# Editing a nanobody against an Nlp family transcriptional regulator

The target was an Nlp family transcriptional regulator from Magnetovibrionaceae.

Target sequence: MAKQKDTHWWDVKAALGKKGISLSEVALRHGVSTAAIAKIKRVPNARLQSAIAEVLGAAPQDIWPSRYYVSSGRPVRPSTWLRKNNRTMRRAHVKKSEAA

Starting nanobody, numbered sequentially along the chain: QVQLQESGGGLVQAGGSLRLSCAASGTIFKVSKMGWYRQAPGKERELVASILLIGIDNYADSVKGRFTISRDNAKNTVYLQMNSLKPEDTAVYYCAVSLSDGRSYPSYARYWGQGTQVTVSS

In silico complex, binder last:
Amino acid sequence: MAKQKDTHWWDVKAALGKKGISLSEVALRHGVSTAAIAKIKRVPNARLQSAIAEVLGAAPQDIWPSRYYVSSGRPVRPSTWLRKNNRTMRRAHVKKSEAA
Amino acid sequence: QVQLQESGGGLVQAGGSLRLSCAASGTIFKVSKMGWYRQAPGKERELVASILLIGIDNYADSVKGRFTISRDNAKNTVYLQMNSLKPEDTAVYYCAVSLSDGRSYPSYARYWGQGTQVTVSS
């Protein structure tokens, strides 16, 4: 199965803007800070991702496919997701910094 | 429950064009994503193009600039305009849709059409 790319964060924000709602408004509705919802750019958060997806009329699995298991549709745990991305970046990084 | 009606495949010479259509019916849920995948003999099924309800599209690198995806949300219908076709585009093309009811991940579902053959002769 060909891999699908996550929707770019700027496209997510633009889509919200076309609906007349800001990230601040989504944050307010869910009792979180603006900083907490902005963190979704870099760190998975299934609850807040679902909140954004509902506004957009889309499944969160279609917006952020990398953050969900393909077979079950269940969210990948943030720690697992970060480790997979960190291993890709850290492999190059860690070889240089830990070669001592 | 979801019915997918695909059309538009066939045989065409290299450099030619085809337009695929797929209409989704039989659901009360929003059709979150519509798209096209293809599978050539002996290969895995691969994404060709997809488009979200809000119009954000995505293309495989191999088809960028040659294929255009669009959707008519009133009809729940997705189209793939395929121009400058190459023999490498020969495959069975599958319509795929995903549904969303705005709820948790257990209600996420993806549905596939029966497939339509596209053959590009040199």

Every structure and binding outcome here came from computer prediction, and none was measured.

## K30R/K33R

The mutant containing K30R/K33R, both in CDR1, was predicted to bind about as tightly as the starting design, which remained the current lead. Binder residue 30 lay against target G57 either way. R33 kept the lysine's hydrogen bond to target Q4 and added a salt bridge and a hydrogen bond to the backbone at target D62, while binder S50 also bonded to Q4. Arginine suits such polar networks, but the extra contacts brought this pair no clear gain.

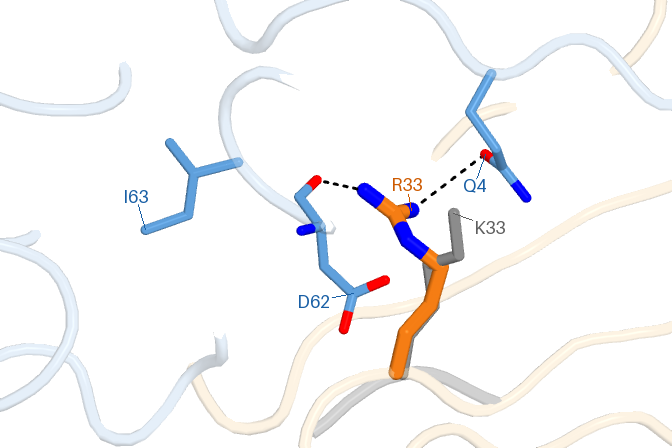
K33R beside target Q4, D62 and I63, with the old side chain gray, the new one orange and target residues blue. The close-ups each come from a single predicted structure, whose polar contacts are dashed; the description keeps to bonds found in a majority of the models.

## G102N/Y108I

Bearing G102N/Y108I in CDR3, the binder was predicted to bind far less strongly, and could not be placed reliably on the target. Binder G102 had only grazed target E54, but Y108 had rested against target A59, Q61 and D62 and hydrogen-bonded to D62. Isoleucine has neither the broad ring nor the hydroxyl, making Y108I the likelier culprit.

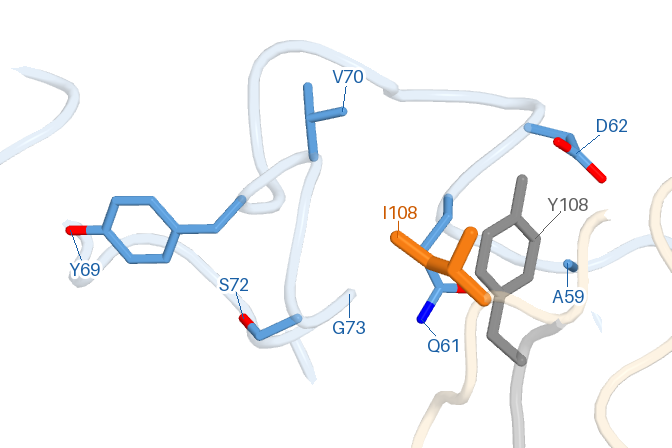
Y108I laid onto the earlier design's pose, near target A59, Q61 and D62.

## K33H/L52Y

Once K33H/L52Y was introduced, the modelled interaction weakened sharply, leaving no dependable binding position. Binder K33 had reached target Q4 and D62, while L52 in CDR2 brushed target T7 and D62. Histidine is shorter than lysine and usually uncharged, and tyrosine is bulkier than leucine, so either could have disturbed the fit around D62.

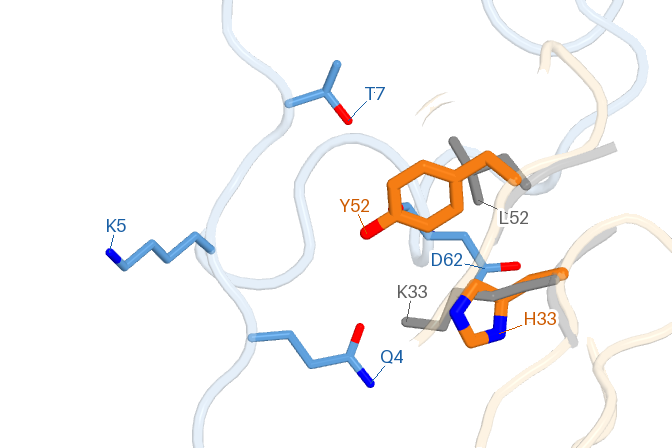
L52Y and K33H laid onto the earlier design's pose, with target Q4, T7 and D62.

## G102R/Y105W

The sequence containing G102R/Y105W in CDR3 was expected to bind with roughly unchanged tightness and was not carried forward. Binder R102 settled against the acidic target E54, which glycine had scarcely reached. W105 lost the tyrosine's contacts with target G73, R74 and P75. Gain and loss may have cancelled, or neither mattered much.

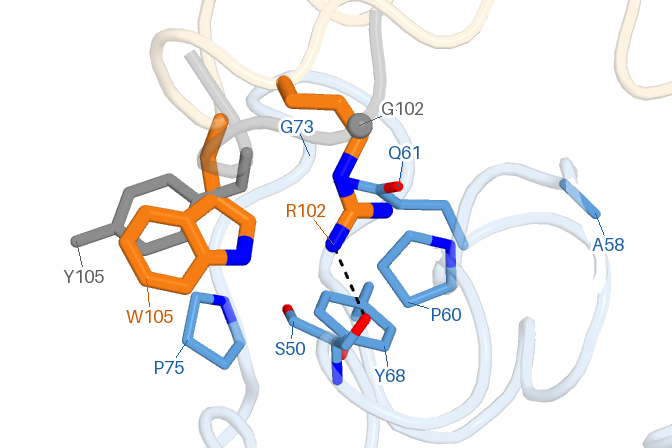
Y105W and G102R, with target residues including Q61, G73 and P75.

## S32R/L53I

With S32R/L53I, the binder's predicted affinity dropped steeply, and its placement became uncertain. Binder S32 in CDR1 had nestled against target A58 and A59, hydrogen-bonding to the A59 backbone and to D62. L53 in CDR2 had touched target G57. A long arginine probably could not reproduce the serine's close-range bonds, though the branched isoleucine may have contributed.

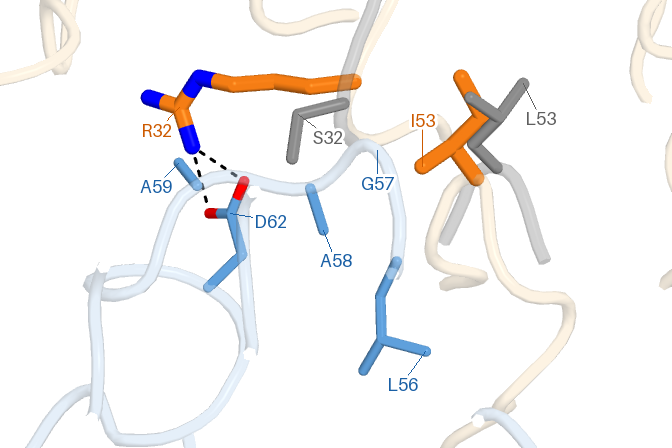
S32R and L53I beside target G57, A58, A59 and D62.

## G102D/Y108S

Introducing G102D/Y108S greatly weakened the computed interaction, and no trustworthy complex emerged. Serine kept a hydroxyl at binder position 108, but likely lacked the reach to bond with target D62 or cover A59 and Q61. D102 may also have brought unwelcome negative charge toward target E54.

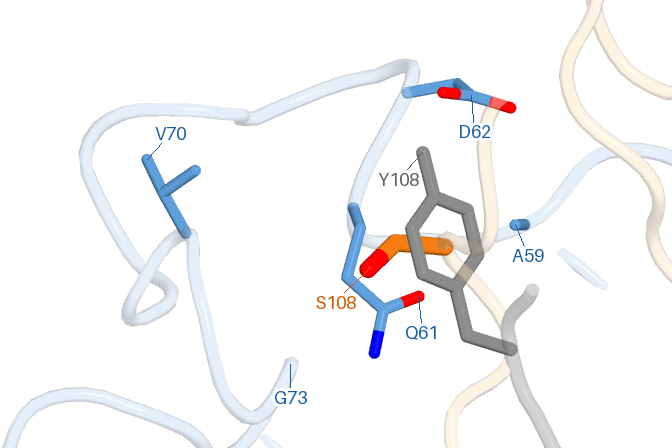
Y108S near target A59, Q61 and D62.

## L53K/S100K

The L53K/S100K sequence was predicted to bind about as tightly as the current lead, which stayed in place. Binder K100 in CDR3 stretched along target G57, A58 and A59, where serine had met only A59. Meanwhile K53 loosened the leucine's contact with G57, and binder Y105 slipped off target G73. The lysines seemed to redistribute contact without improving it.

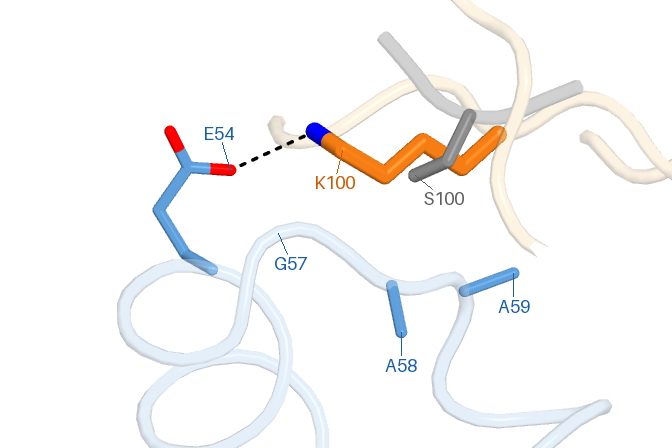
S100K with target E54, G57, A58 and A59.

## Y105F/Y108R

Carrying Y105F/Y108R, the binder was expected to bind much less strongly and had no convincing docked position. F105 removed only the hydroxyl from the ring that had met target G73, R74 and P75. R108 replaced the ring beside target D62 with a flexible, positive chain. Arginine might seem a natural partner for aspartate, but in this pair it did not stand in for tyrosine.

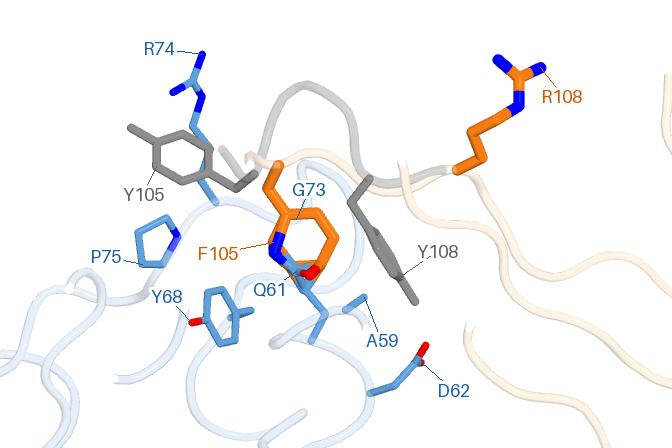
Y105F and Y108R with target A59, Q61, D62, G73, R74 and P75.

## S50N/I54S

After S50N/I54S in CDR2, the predicted interaction weakened drastically, and the binder's position was unresolved. Binder S50 had made no lasting contact, whereas I54 had leaned on the helical target residues A15 and L56. A small polar serine plausibly left that hydrophobic patch uncovered, though the larger N50 could also have interfered.

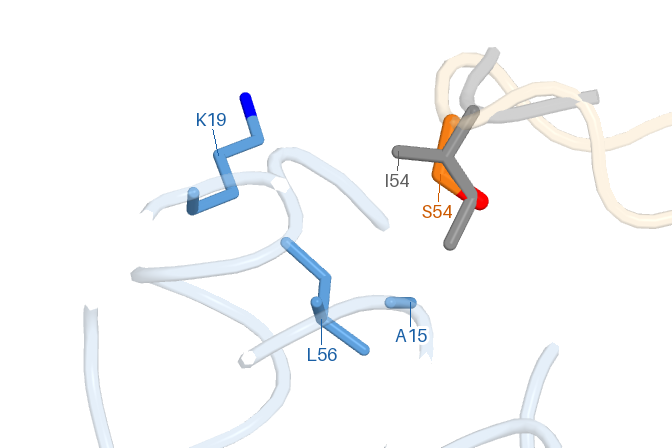
I54S beside target A15, K19 and L56.

## L52I/S98I

The mutant containing L52I/S98I was computed to bind far more loosely, with no reliable arrangement on the target. Binder L52 had only skimmed target T7 and D62, but S98 in CDR3 had hydrogen-bonded to D62. Isoleucine cannot make that bond and may have crowded the carboxylate, the likelier explanation for the loss.

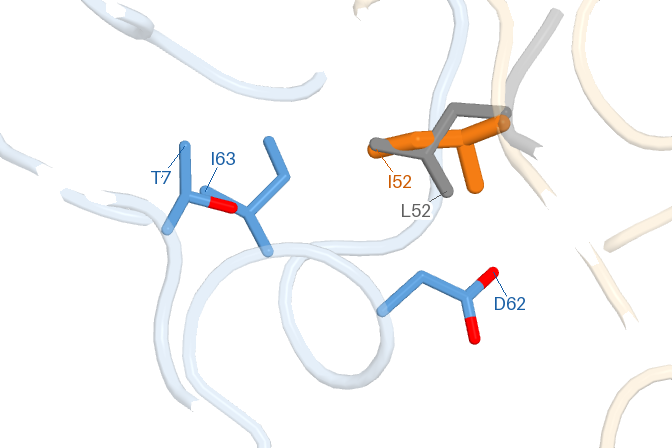
L52I near target T7, D62 and I63.

## K33R/I54V

Bearing K33R/I54V, the binder was predicted to bind more strongly and became the current lead. Binder R33 again bonded to target Q4 and gripped D62 through a salt bridge and its backbone, and binder S50 again reached Q4. V54 kept hydrophobic contact with target L56 but drew back from A15, while binder Y105 lost target G73.

The same arginine had brought no clear gain alongside K30R. Either valine helped here or K30R had masked a benefit, and the contacts could not settle which.

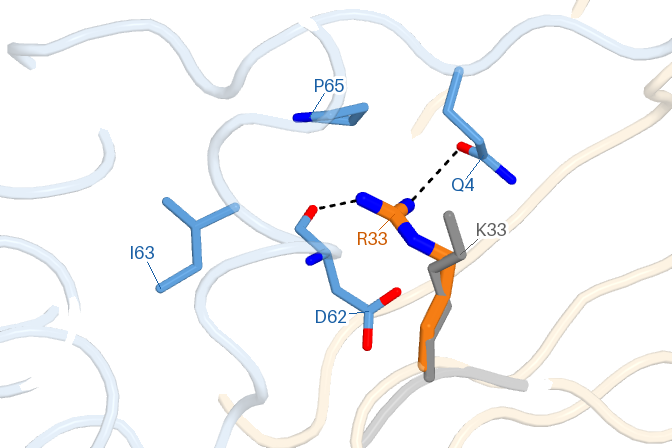
K33R with target Q4, D62, I63 and P65.

## S98R/Y105V

Once S98R/Y105V was added, the modelled interaction became far weaker, and the binder could not be positioned with confidence. The edits removed the small hydroxyl that bonded binder S98 to target D62 and the ring that lay against target R74 and P75. As with S98I, a larger residue may not have fitted beside D62, even with a complementary charge.

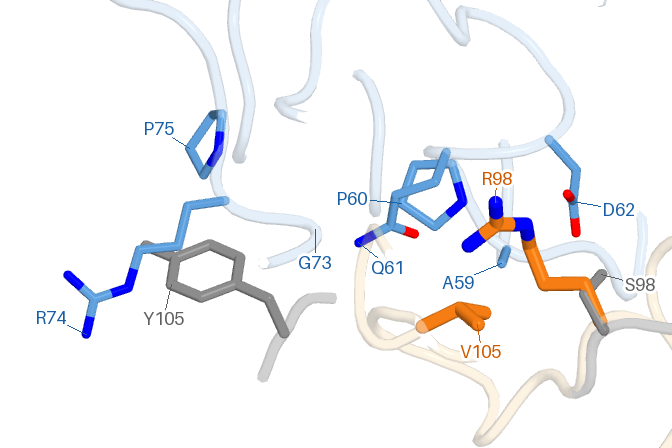
Y105V and S98R laid onto the earlier design's pose, with target D62, R74 and P75.

## K30L/Y105E

The sequence containing K30L/Y105E was predicted to bind much more loosely and yielded no credible complex. Binder K30 had been only lightly touching target G57, and Y105 had met target R74 and P75. Both edits made the binder more negative, possibly a drawback near target E54 and D62, but the contacts did not explain so large a loss.

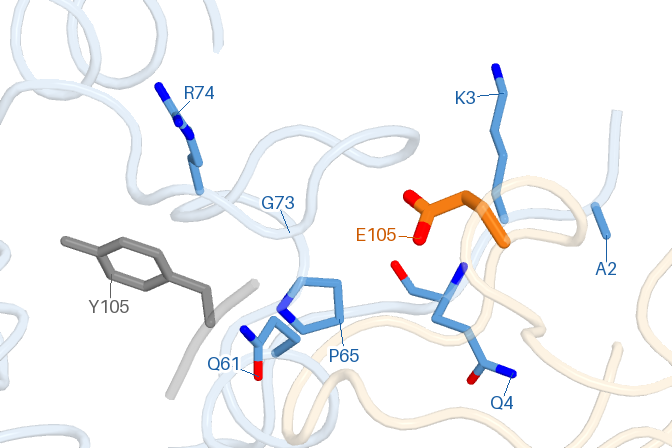
Y105E laid onto the earlier design's pose, with target residues including Q61, G73 and R74.

## L53N/S104T

With L53N/S104T, the binder was expected to bind more strongly, and this mutant became the current lead. Where binder L53 had simply rested against target G57, asparagine hydrogen-bonded to the backbone of target L56 and G57. Exposed backbone at the end of a helix suits a short amide, so N53 probably helped, though it was never tested alone.

T104 in CDR3 lost the serine's faint contact with target S50. Binder S32 also eased away from target A59, and binder K64 came close to the like-charged target K5.

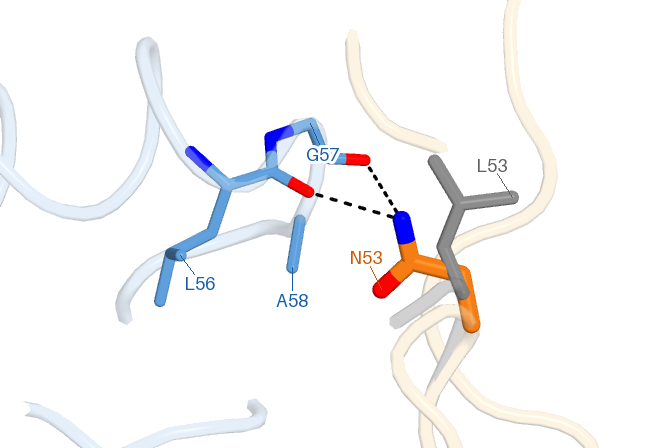
L53N beside target L56, G57 and A58.

## L99A/S107D

Once L99A/S107D was introduced in CDR3, the predicted interaction strengthened, and the mutant took over as the current lead. Neither new residue held a steady contact, and binder L99 had only brushed target A59. Elsewhere, the backbone of binder R33 gained a hydrogen bond to target D62. Binder Y108 shifted onto target A58, giving up Q61 and D62, hydrogen bond included. The edits may have reshaped the loop, but the contacts offered no direct explanation.

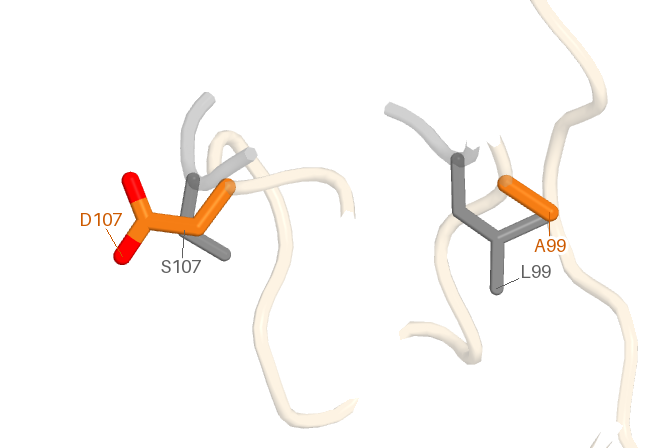
L99A and S107D, with no target residue close enough to be drawn.

## S100V/R110Y

The S100V/R110Y mutant was computed to bind far more loosely than the current lead. Neither original CDR3 residue had a stable contact, whereas V100 met target A59 and Y110 grazed target M1 and Q4.

Binder Y108 left target A58 and returned to Q61 and its bond with D62. Binder R33 showed a salt bridge to D62 but lost the bond from its own backbone. The previous rearrangement was thus largely reversed, which may have mattered more than the added contacts.

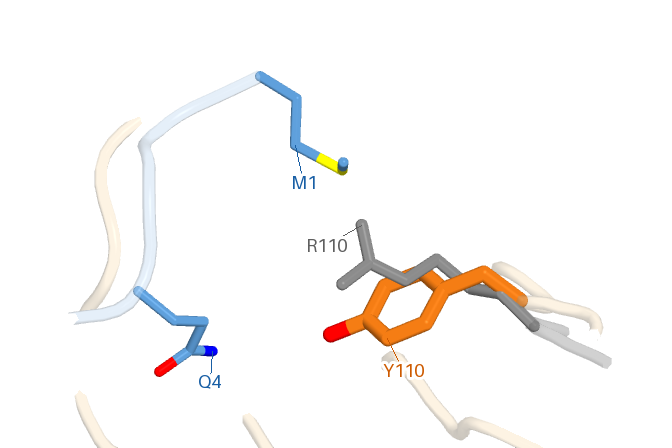
R110Y near target M1 and Q4.

## Y105V/Y108P

Bearing Y105V/Y108P, the binder was predicted to bind less strongly, though it still docked. V105 lost the tyrosine's slight touch on target E54. P108 met target A59 and Q61 instead of A58 and A59. The backbone of binder R33 lost its bond to target D62, which seemed to outweigh binder W112 reaching target M1 and binder K64 leaving target K5. Proline's compact ring may have been only a partial substitute for tyrosine's.

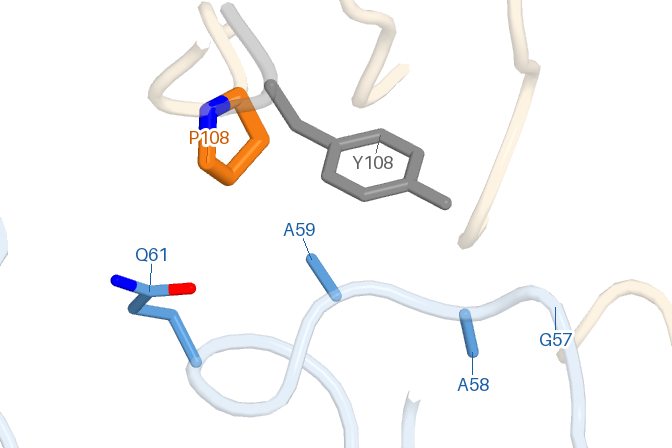
Y108P with target G57, A58, A59 and Q61.

## V31K/Y108V

Once V31K/Y108V was introduced, the modelled interaction weakened severely, with no dependable placement. Binder V31 in CDR1 had only skirted target G57, while Y108 had covered target A58 and A59. Valine probably covered too little of that loop, although the new lysine could share the blame.

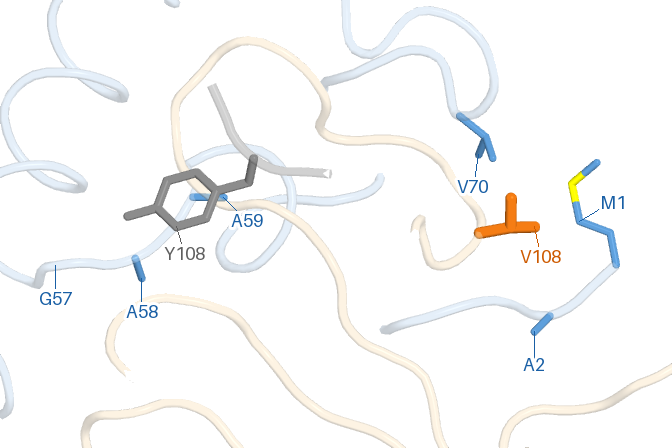
Y108V laid onto the earlier design's pose, near target G57, A58 and A59.

## The resulting design

The best design carried K33R/L53N/I54V/L99A/S104T/S107D. It was predicted to bind far more strongly than the starting nanobody, with a confidently modelled interface.

Its sequence: QVQLQESGGGLVQAGGSLRLSCAASGTIFKVSRMGWYRQAPGKERELVASILNVGIDNYADSVKGRFTISRDNAKNTVYLQMNSLKPEDTAVYYCAVSASDGRTYPDYARYWGQGTQVTVSS

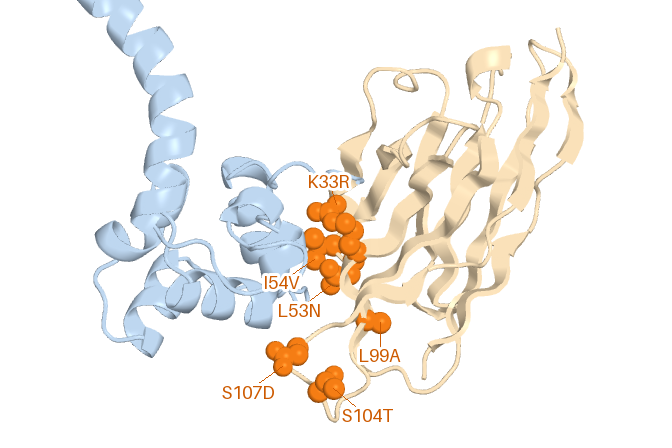
The whole final complex, with the target pale blue, the binder pale orange and side chains that differ from the start as orange spheres.

## What this target wanted from a binder

The predictions favored a polar network around target D62, supplied by small serines at binder positions 32 and 98 and a long, basic residue at 33. In the best design, R33 held D62 through hydrogen bonds involving backbone atoms, without a steady salt bridge. It also lay against target Q4, which bonded to binder Y37 and S50.

Along target L56 to A59, the models favored an asparagine at binder position 53 to bond with the backbone and a tyrosine at 108 to cover the alanines. They also favored hydrophobic side chains in CDR2, where V54 ended up against target A15, I56 against target T7 and D11, and L52 against D62. Small A99, polar T104 and acidic D107 accompanied predicted gains without steady contacts of their own.

The predictions argued against enlarging binder S32 or S98, putting histidine at 33 or serine at 54, and replacing Y108. Every edit came in a pair, so these are inferences about single positions. Extra contacts or a complementary charge alone did not reliably improve predicted binding.